Client: The target is a LytTR family transcriptional regulator from Paenibacillus, possibly just one domain of it. Its binding site spans strands, loops and helices, mixing hydrophobic side chains with polar and charged ones.

The target sequence is: MDIIGVKMHGRQDDDTDFVLFNLEKDVNFIEPWQVTENSGKTLAFHTTCGSYIAIHIMRDADKAYKPYGFESYDRSTLVNKSKVKSTEPTKTGTVVHFSDGNRVHVRKKFKK

The starting minibinder, 74 residues long, is: MTEFIRIVMEVTKLSLRVMYAVDDGDVEDAREAKRRLREALERLRASYLANLGNEEVVITYYSISRKINRIAQL

In silico complex, binder last:
């Protein structure tokens, strides 16, 4: 499934800031991201090639992306299970290691 | 690039403009951006209704429409 997003960093303020990326192939994980101090949160999509924002709500994304292999690992993190290489326990949760060398810390603790 | 995707880009640009204008206290720019956003949302909905057989269009519209409508009312 393709998603249109805006570069989180390095924007030129023109149409080149928009990137079309594939949800299940490119995205490692999704988290809330605040555009301005006084606005509500949007979503950041963290991919191998960069981070992009889209005007989405975490609750809607959690429901819509489950068929694409996404799972909520805590309230603020949707993880693409197909991209997970390994998990490493910590005192407060788990470090999720993705196949591309990226990682995220989540509060979910895995059994065994 | 399809017409639906072009409209999604447009509503995204306008949504960001609304959020920045509200945060900066630019009441006139926020009002104009919200007006344009509402017009673009009407075109988005029309394009969505014309493409109900395309599952990616349906999922995308479902994923964005609620948040963008809230931004149009900031």
């Amino acid at each position: 499934m393709d998603i249109i997003g805006v570069k989180m960093h390095g924007r030129q303020d023109d149409d080149t800031d928009f990137v079309l990326f594939n949800l299940e192939k490119d995205v490692n994980f999704i988290e809330p991201w605040q555009v301005t101090e006084n606005s509500g949160k949007t979503l950041a999509f963290h991919t191998t090639c960069g981070s992009y924002i889209a005007i989405h709500i975490m609750r809607d994304a959690d429901k819509a992306y489950k068929p694409y292999g996404f799972e909520s690992y805590d309230r603020s993190t949707l993880v693409n299970k197909s991209k997970v290489k390994s998990t490493e326990p910590t005192k407060t949760g788990t470090v999720v290691h993705f196949s591309d060398g990226n990682r995220v810390h989540v509060r979910k603790k895995f059994k065994k | 690039m399809t017409e639906f995707i072009r409209i999604v880009m447009e509503v995204t640009k306008l949504s960001l403009r609304v959020m920045y204008a509200v945060d900066d206290g630019d009441v006139e720019d926020a009002r104009e951006a919200k007006r344009r956003l509402r017009e673009a949302l009407e075109r988005l909905r029309a394009s969505y209704l014309a493409n109900l057989g395309n599952e990616e269009v349906v999922i995308t519209y479902y994923s964005i429409s609620r948040k963008i409508n809230r931004i149009a009312q900031l």

How do they meet?

Consultant: All the structures and binding effects discussed here are computed predictions, with no measurement behind them. The binder's first helix lies across target Ile4, Phe18 and the loop around Val35. Its third helix meets target Met1, Tyr68, Asp60 and the loop from Ile55 to Ile57. Each variant carries substitutions in the binder and is compared with the parent sequence, meaning the best design so far.

Client: What does isoleucine 5 to glutamine do, in the first helix?

Consultant: Predicted affinity increases greatly, and this variant becomes the parent sequence. Ile5 has no steady partner, whereas Gln5 rests against target Ile4. Glutamine may suit this spot because its methylene groups can cover a hydrophobic neighbour while its amide stays in water.

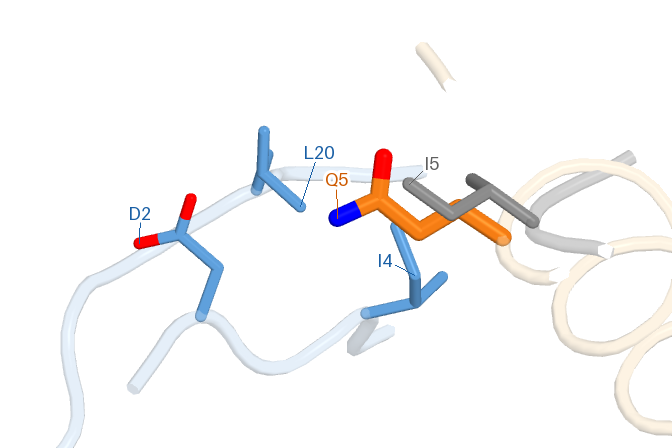
Isoleucine 5 to glutamine near target Asp2, Ile4 and Leu20, with the old side chain gray, the new one orange and target residues blue. These views use one predicted model apiece and draw its polar contacts as dashes; the description keeps to bonds found in a majority of the models.

Client: And isoleucine 59 to lysine, in the third helix?

Consultant: That is a poorer predicted binder, so Ile59 stays. Isoleucine touches target Met1, Tyr65 and Tyr68. Lysine loses Tyr65, and contacts elsewhere with target Thr42 and His56 lapse. A charge is probably unwelcome among these largely nonpolar side chains.

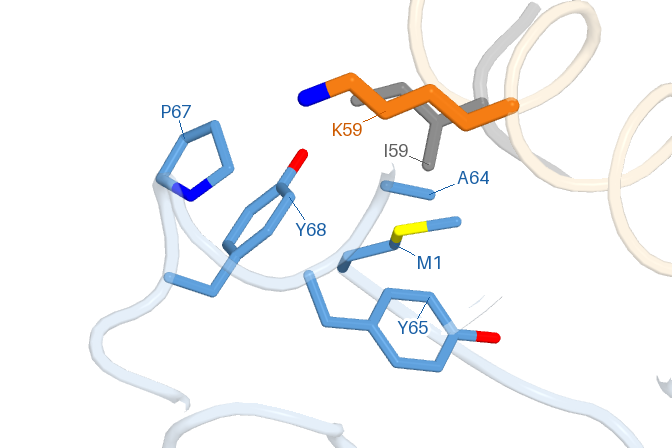
Isoleucine 59 to lysine near target Met1, Tyr65 and Tyr68.

Client: What about methionine 9 to alanine, in the first helix?

Consultant: Predicted affinity decreases, and Met9 is kept. Methionine spans target Ile4 and Phe18, which alanine hardly reaches, and the same Thr42 and His56 contacts disappear. These hydrophobic strand residues seem to need more cover than a methyl group provides.

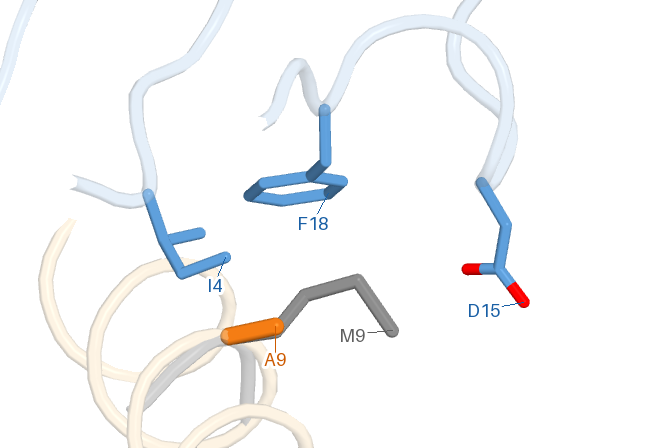
Methionine 9 to alanine near target Ile4, Asp15 and Phe18.

Client: How does isoleucine 64 to arginine fare, in the third helix?

Consultant: It is a far poorer predicted binder and is dropped. Ile64 lies against target His56, but the variant cannot be placed reliably on the target, so its contacts are unknown. A long, charged side chain may be hard to accommodate in this parent sequence.

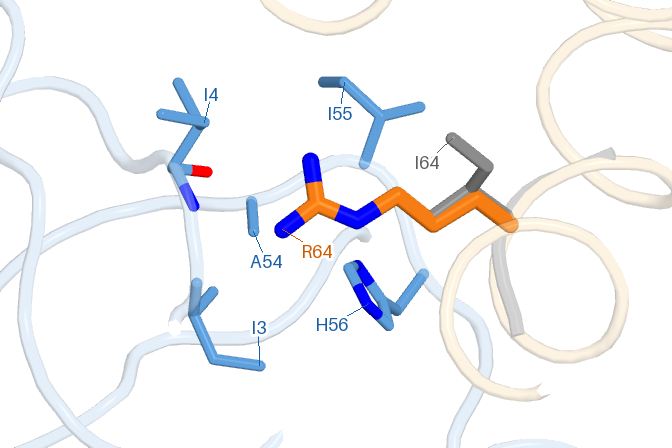
Isoleucine 64 to arginine, laid onto the parent's pose, near target Ile4, Ile55 and His56.

Client: Suppose the first helix takes threonine 12 to lysine together with aspartate 23 to asparagine?

Consultant: Predicted affinity decreases sharply, and neither is kept. In the parent sequence, Thr12 touches target Phe18, while Asp23 meets target Thr36 and hydrogen-bonds to Asn38. The variant's binding arrangement is uncertain. Lysine might crowd the aromatic ring, or asparagine might weaken the hydrogen bonding, but their effects cannot be separated.

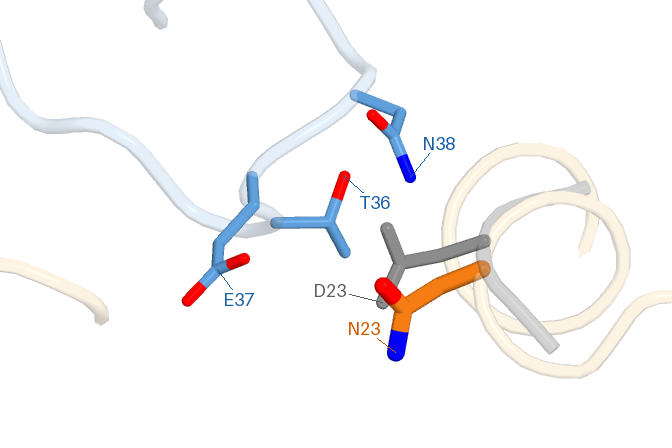
Aspartate 23 to asparagine, laid onto the parent's pose, near target Thr36, Glu37 and Asn38.

Client: What happens with arginine 66 to tyrosine, in the third helix?

Consultant: Predicted affinity is about the same, so Arg66 remains. Both residues touch target Ile57. Tyrosine gives up a salt bridge with target Asp60 but also removes a positive charge near target Arg59, and those effects may offset each other.

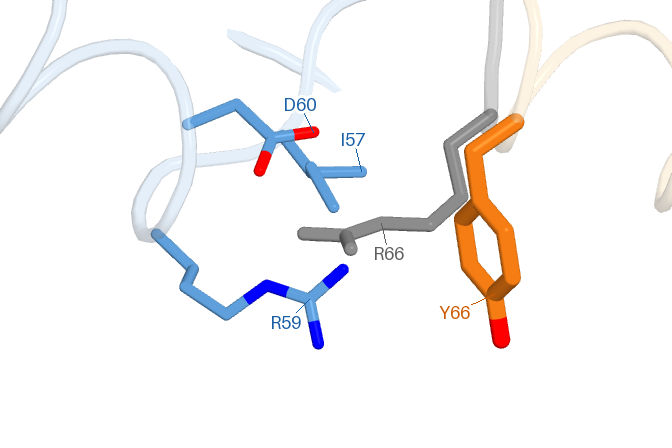
Arginine 66 to tyrosine near target Ile57, Arg59 and Asp60.

Client: And glutamate 56 to alanine, earlier in that helix?

Consultant: There is little change in predicted affinity, and the parent sequence stands. Glu56 leans on target Met1 but sits near the like charge of target Asp2. Alanine removes that charge along with most of the packing, plausibly an even trade.

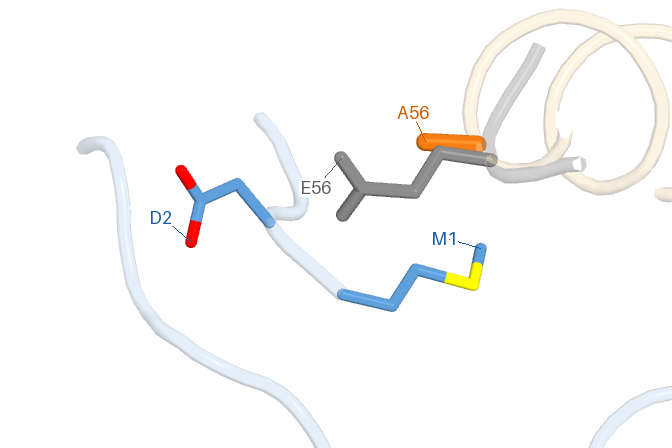
Glutamate 56 to alanine near target Met1 and Asp2.

Client: What about lysine 67 to alanine, also in the third helix?

Consultant: This is a better predicted binder and becomes the parent sequence. Lysine's hydrogen bond to the backbone of target Lys41 goes, yet alanine still fits against target Ile55, His56 and Ile57. Binder Glu56 also gains a hydrogen bond to the backbone of target Met1. Holding a long, charged side chain against this fairly hydrophobic loop may cost more than its hydrogen bond repays.

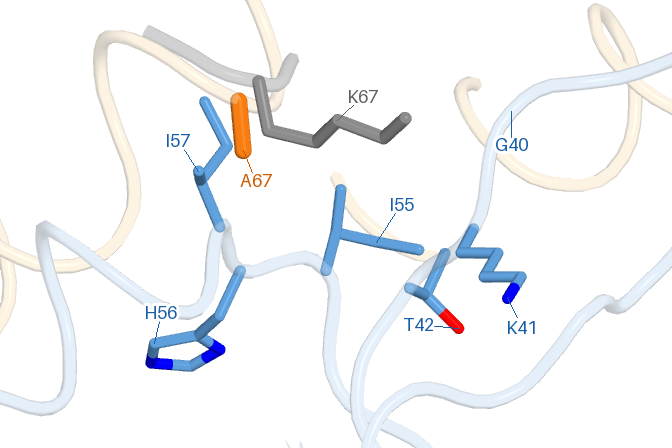
Lysine 67 to alanine near target Lys41, Ile55, His56 and Ile57.

Client: How about glutamate 56 to proline with arginine 66 to asparagine?

Consultant: Predicted affinity holds roughly level, so neither carries forward. Pro56 still touches target Met1 but loses the hydrogen bonds to the target backbone. Asn66 replaces the salt bridge to target Asp60 with a hydrogen bond and leaves Ile57. Relief of charge repulsion at both positions may balance these losses.

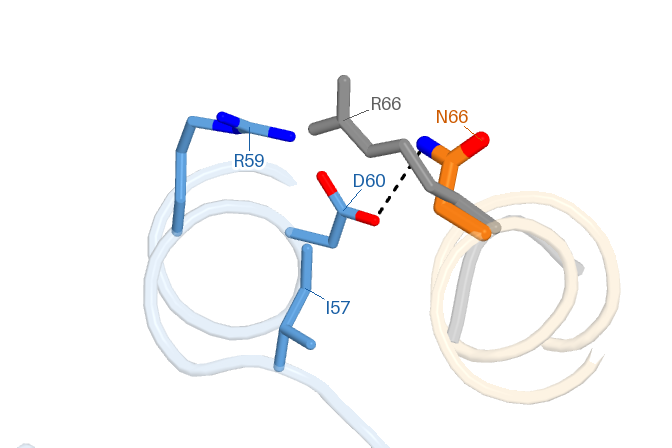
Arginine 66 to asparagine near target Ile57, Arg59 and Asp60.

Client: What comes of serine 63 to leucine with isoleucine 64 to valine, in the third helix?

Consultant: Predicted affinity increases, and both enter the parent sequence. Ser63 hydrogen-bonds to target His56 and touches Tyr65, whereas Leu63 nestles among target His56, Asp60, Ala64 and Tyr65. Val64 only grazes target Ile55 and His56, where isoleucine rests on the histidine. Binder Tyr62 also gains a hydrogen bond to target Asp60. Fuller packing by leucine is a plausible cause, but neither substitution is assessed alone.

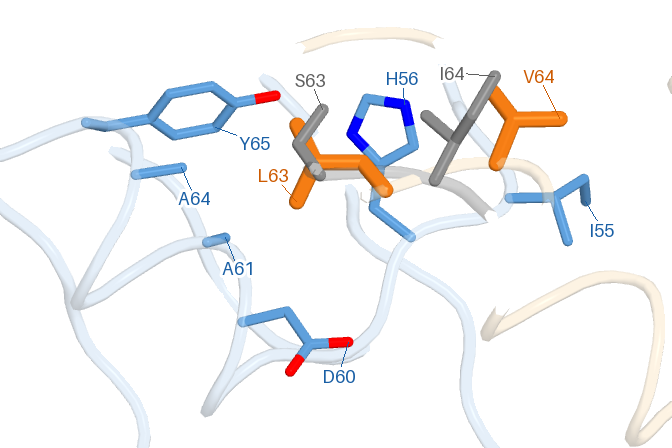
Serine 63 to leucine and isoleucine 64 to valine near target His56, Asp60, Ala64 and Tyr65.

Client: And arginine 66 to glutamine with isoleucine 71 to alanine, farther along that helix?

Consultant: The variant is a comparable predicted binder and is not adopted. Gln66 stays against target Asp60 without the salt bridge, and Ala71 loses a marginal contact with target Ile55. Neither interaction appears essential.

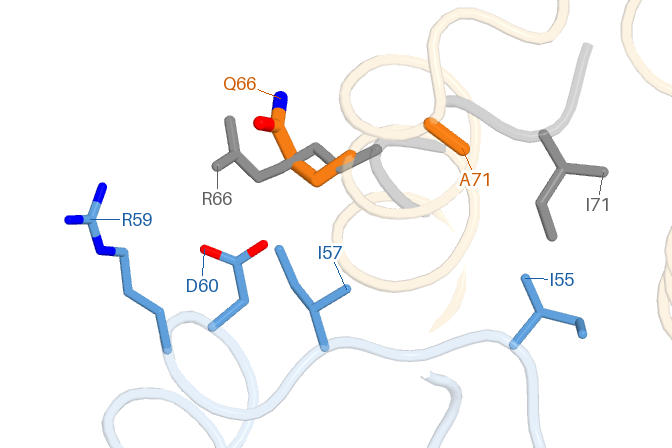
Arginine 66 to glutamine and isoleucine 71 to alanine near target Ile55, Ile57 and Asp60.

Client: What does methionine 19 to leucine do, in the first helix?

Consultant: Predicted affinity hardly moves, so Met19 stays. Methionine meets target Val35, Ser39 and Thr42, while leucine meets Val35 and Gly40. Either hydrophobic side chain seems to cover this loop adequately.

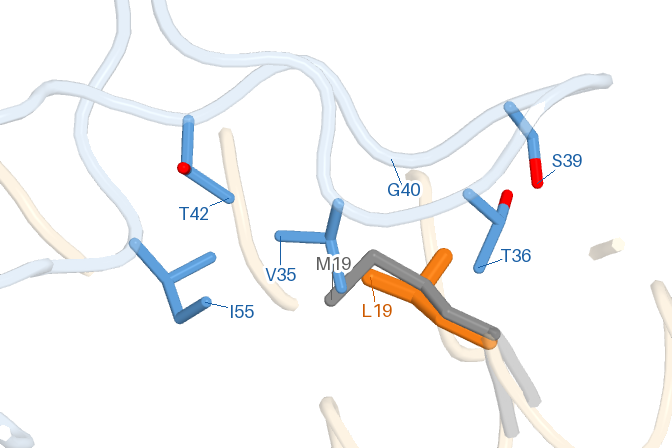
Methionine 19 to leucine near target Val35, Ser39, Gly40 and Thr42.

Client: What about arginine 66 to leucine with isoleucine 71 to phenylalanine?

Consultant: The pair leaves predicted affinity much as it is, and neither is retained. Phe71 reaches target Gly40, Thr42, Ile55 and Ile57, well beyond isoleucine's light touch. However, Leu66 meets target Asp60 without a salt bridge, binder Tyr62 loses its hold on that residue, and binder Val8 leaves target Ile4. The gains and losses may cancel.

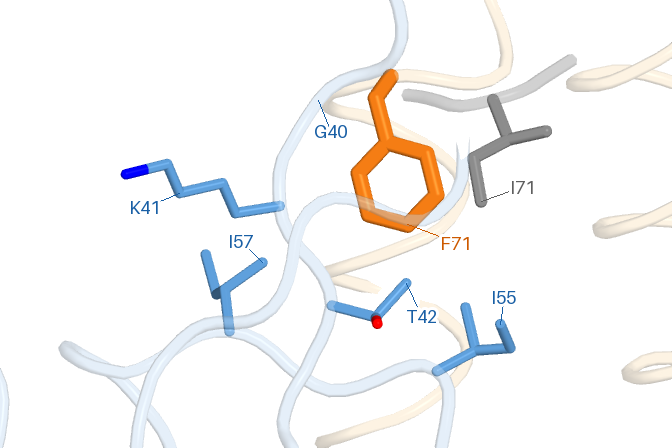
Isoleucine 71 to phenylalanine near target Gly40, Thr42, Ile55 and Ile57.

Client: How does valine 64 to arginine fare?

Consultant: Predicted affinity is essentially unchanged, and Val64 stays. Where valine makes only glancing contact, arginine lies against target His56 and hydrogen-bonds to the backbone of target Ile4. Its large predicted penalty in the earlier parent sequence therefore seems to depend on context. Binder positions 63 and 67 now differ, though the contacts do not show how that helps.

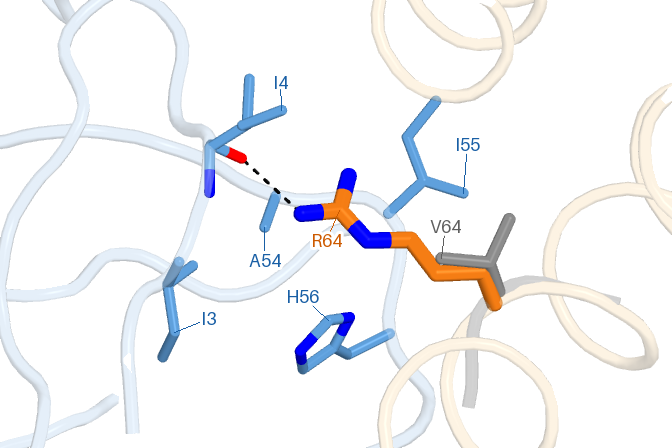
Valine 64 to arginine near target Ile4, Ile55 and His56.

Client: And alanine 67 to glycine?

Consultant: It is a similar predicted binder, so Ala67 remains. Glycine loses target His56 and only brushes Ile55 and Ile57. This suggests that alanine's advantage over lysine owes more to removing the long, charged chain than to packing by the methyl group.

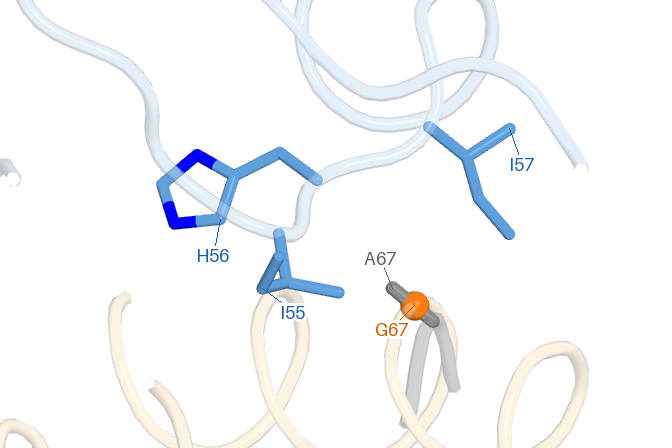
Alanine 67 to glycine near target Ile55, His56 and Ile57.

Client: What happens with glutamate 56 to aspartate?

Consultant: Predicted affinity stays about level, and Glu56 is kept. The shorter acid preserves the contact with target Met1 and the hydrogen bond to the backbone of target Asp2. It avoids the close approach of like charges, with no evident benefit.

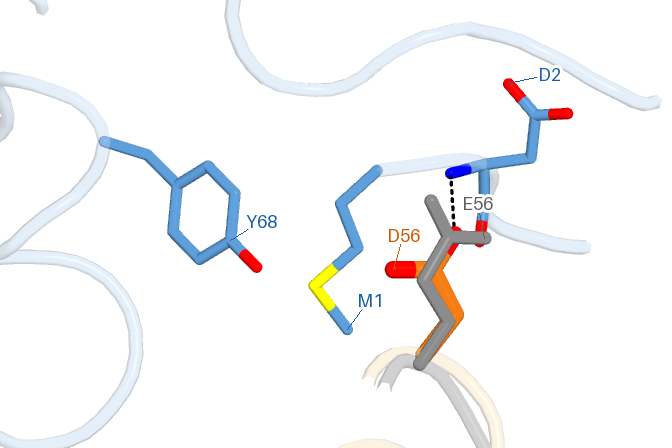
Glutamate 56 to aspartate near target Met1, Asp2 and Tyr68.

Client: What about isoleucine 59 to threonine?

Consultant: No appreciable shift in predicted affinity follows, so Ile59 stays. Threonine keeps target Met1 but loses Tyr68. Since a smaller, neutral residue is tolerated, lysine's penalty may reflect charge or length more than lost packing, although the parent sequences differ.

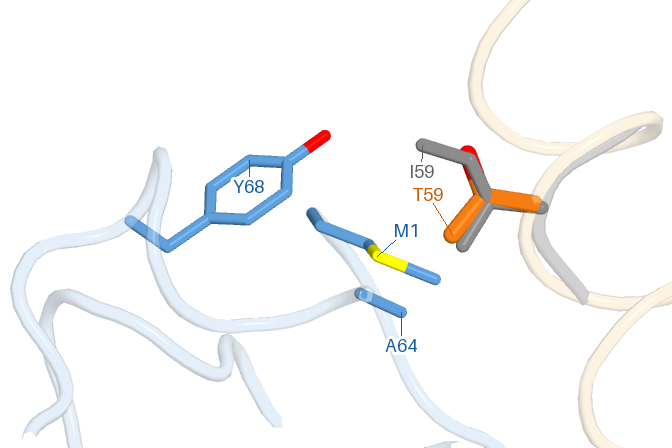
Isoleucine 59 to threonine near target Met1, Ala64 and Tyr68.

Client: Which design ranks highest overall?

Consultant: It combines isoleucine 5 to glutamine, serine 63 to leucine, isoleucine 64 to valine and lysine 67 to alanine. It is a far better predicted binder than the starting design, with a confidently modelled interface.

Its sequence is: MTEFQRIVMEVTKLSLRVMYAVDDGDVEDAREAKRRLREALERLRASYLANLGNEEVVITYYLVSRAINRIAQL

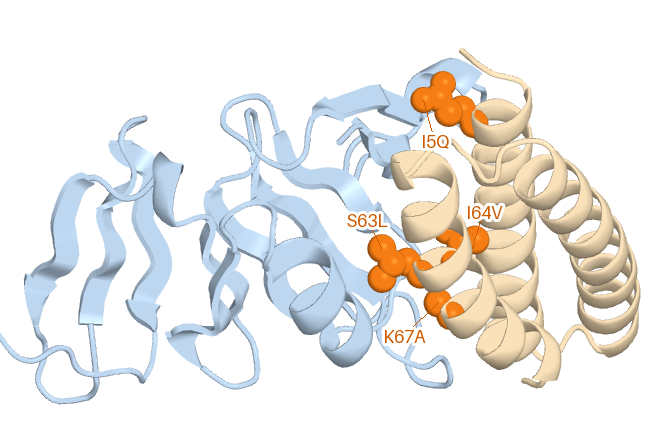
The whole final complex, with the target pale blue, the binder pale orange and side chains that differ from the start as orange spheres.

Client: So what does this target want from a binder?

Consultant: On the binder's first helix, the predictions favor Gln5 against target Ile4 and a substantial hydrophobic side chain at position 9 beside target Phe18. Methionine or leucine serves at position 19, by target Val35. Binder Lys13 pairs with target Asp15, and binder Tyr20 hydrogen-bonds to target Arg11, though no variant tests them.

On the third helix, they favor a small residue at position 67 against the target's Ile55 to Ile57 loop, Leu63 together with Val64 near target His56, and an uncharged residue at position 59 by target Met1. Binder positions 56, 66 and 71 accept varied side chains, and extra contacts there need not raise predicted affinity.

The predictions argue against lysine at binder positions 59 or 67, alanine at 9, and Lys12 combined with Asn23. Arginine at 64 calls for caution, since it is tolerated in one parent sequence and strongly disfavored in another.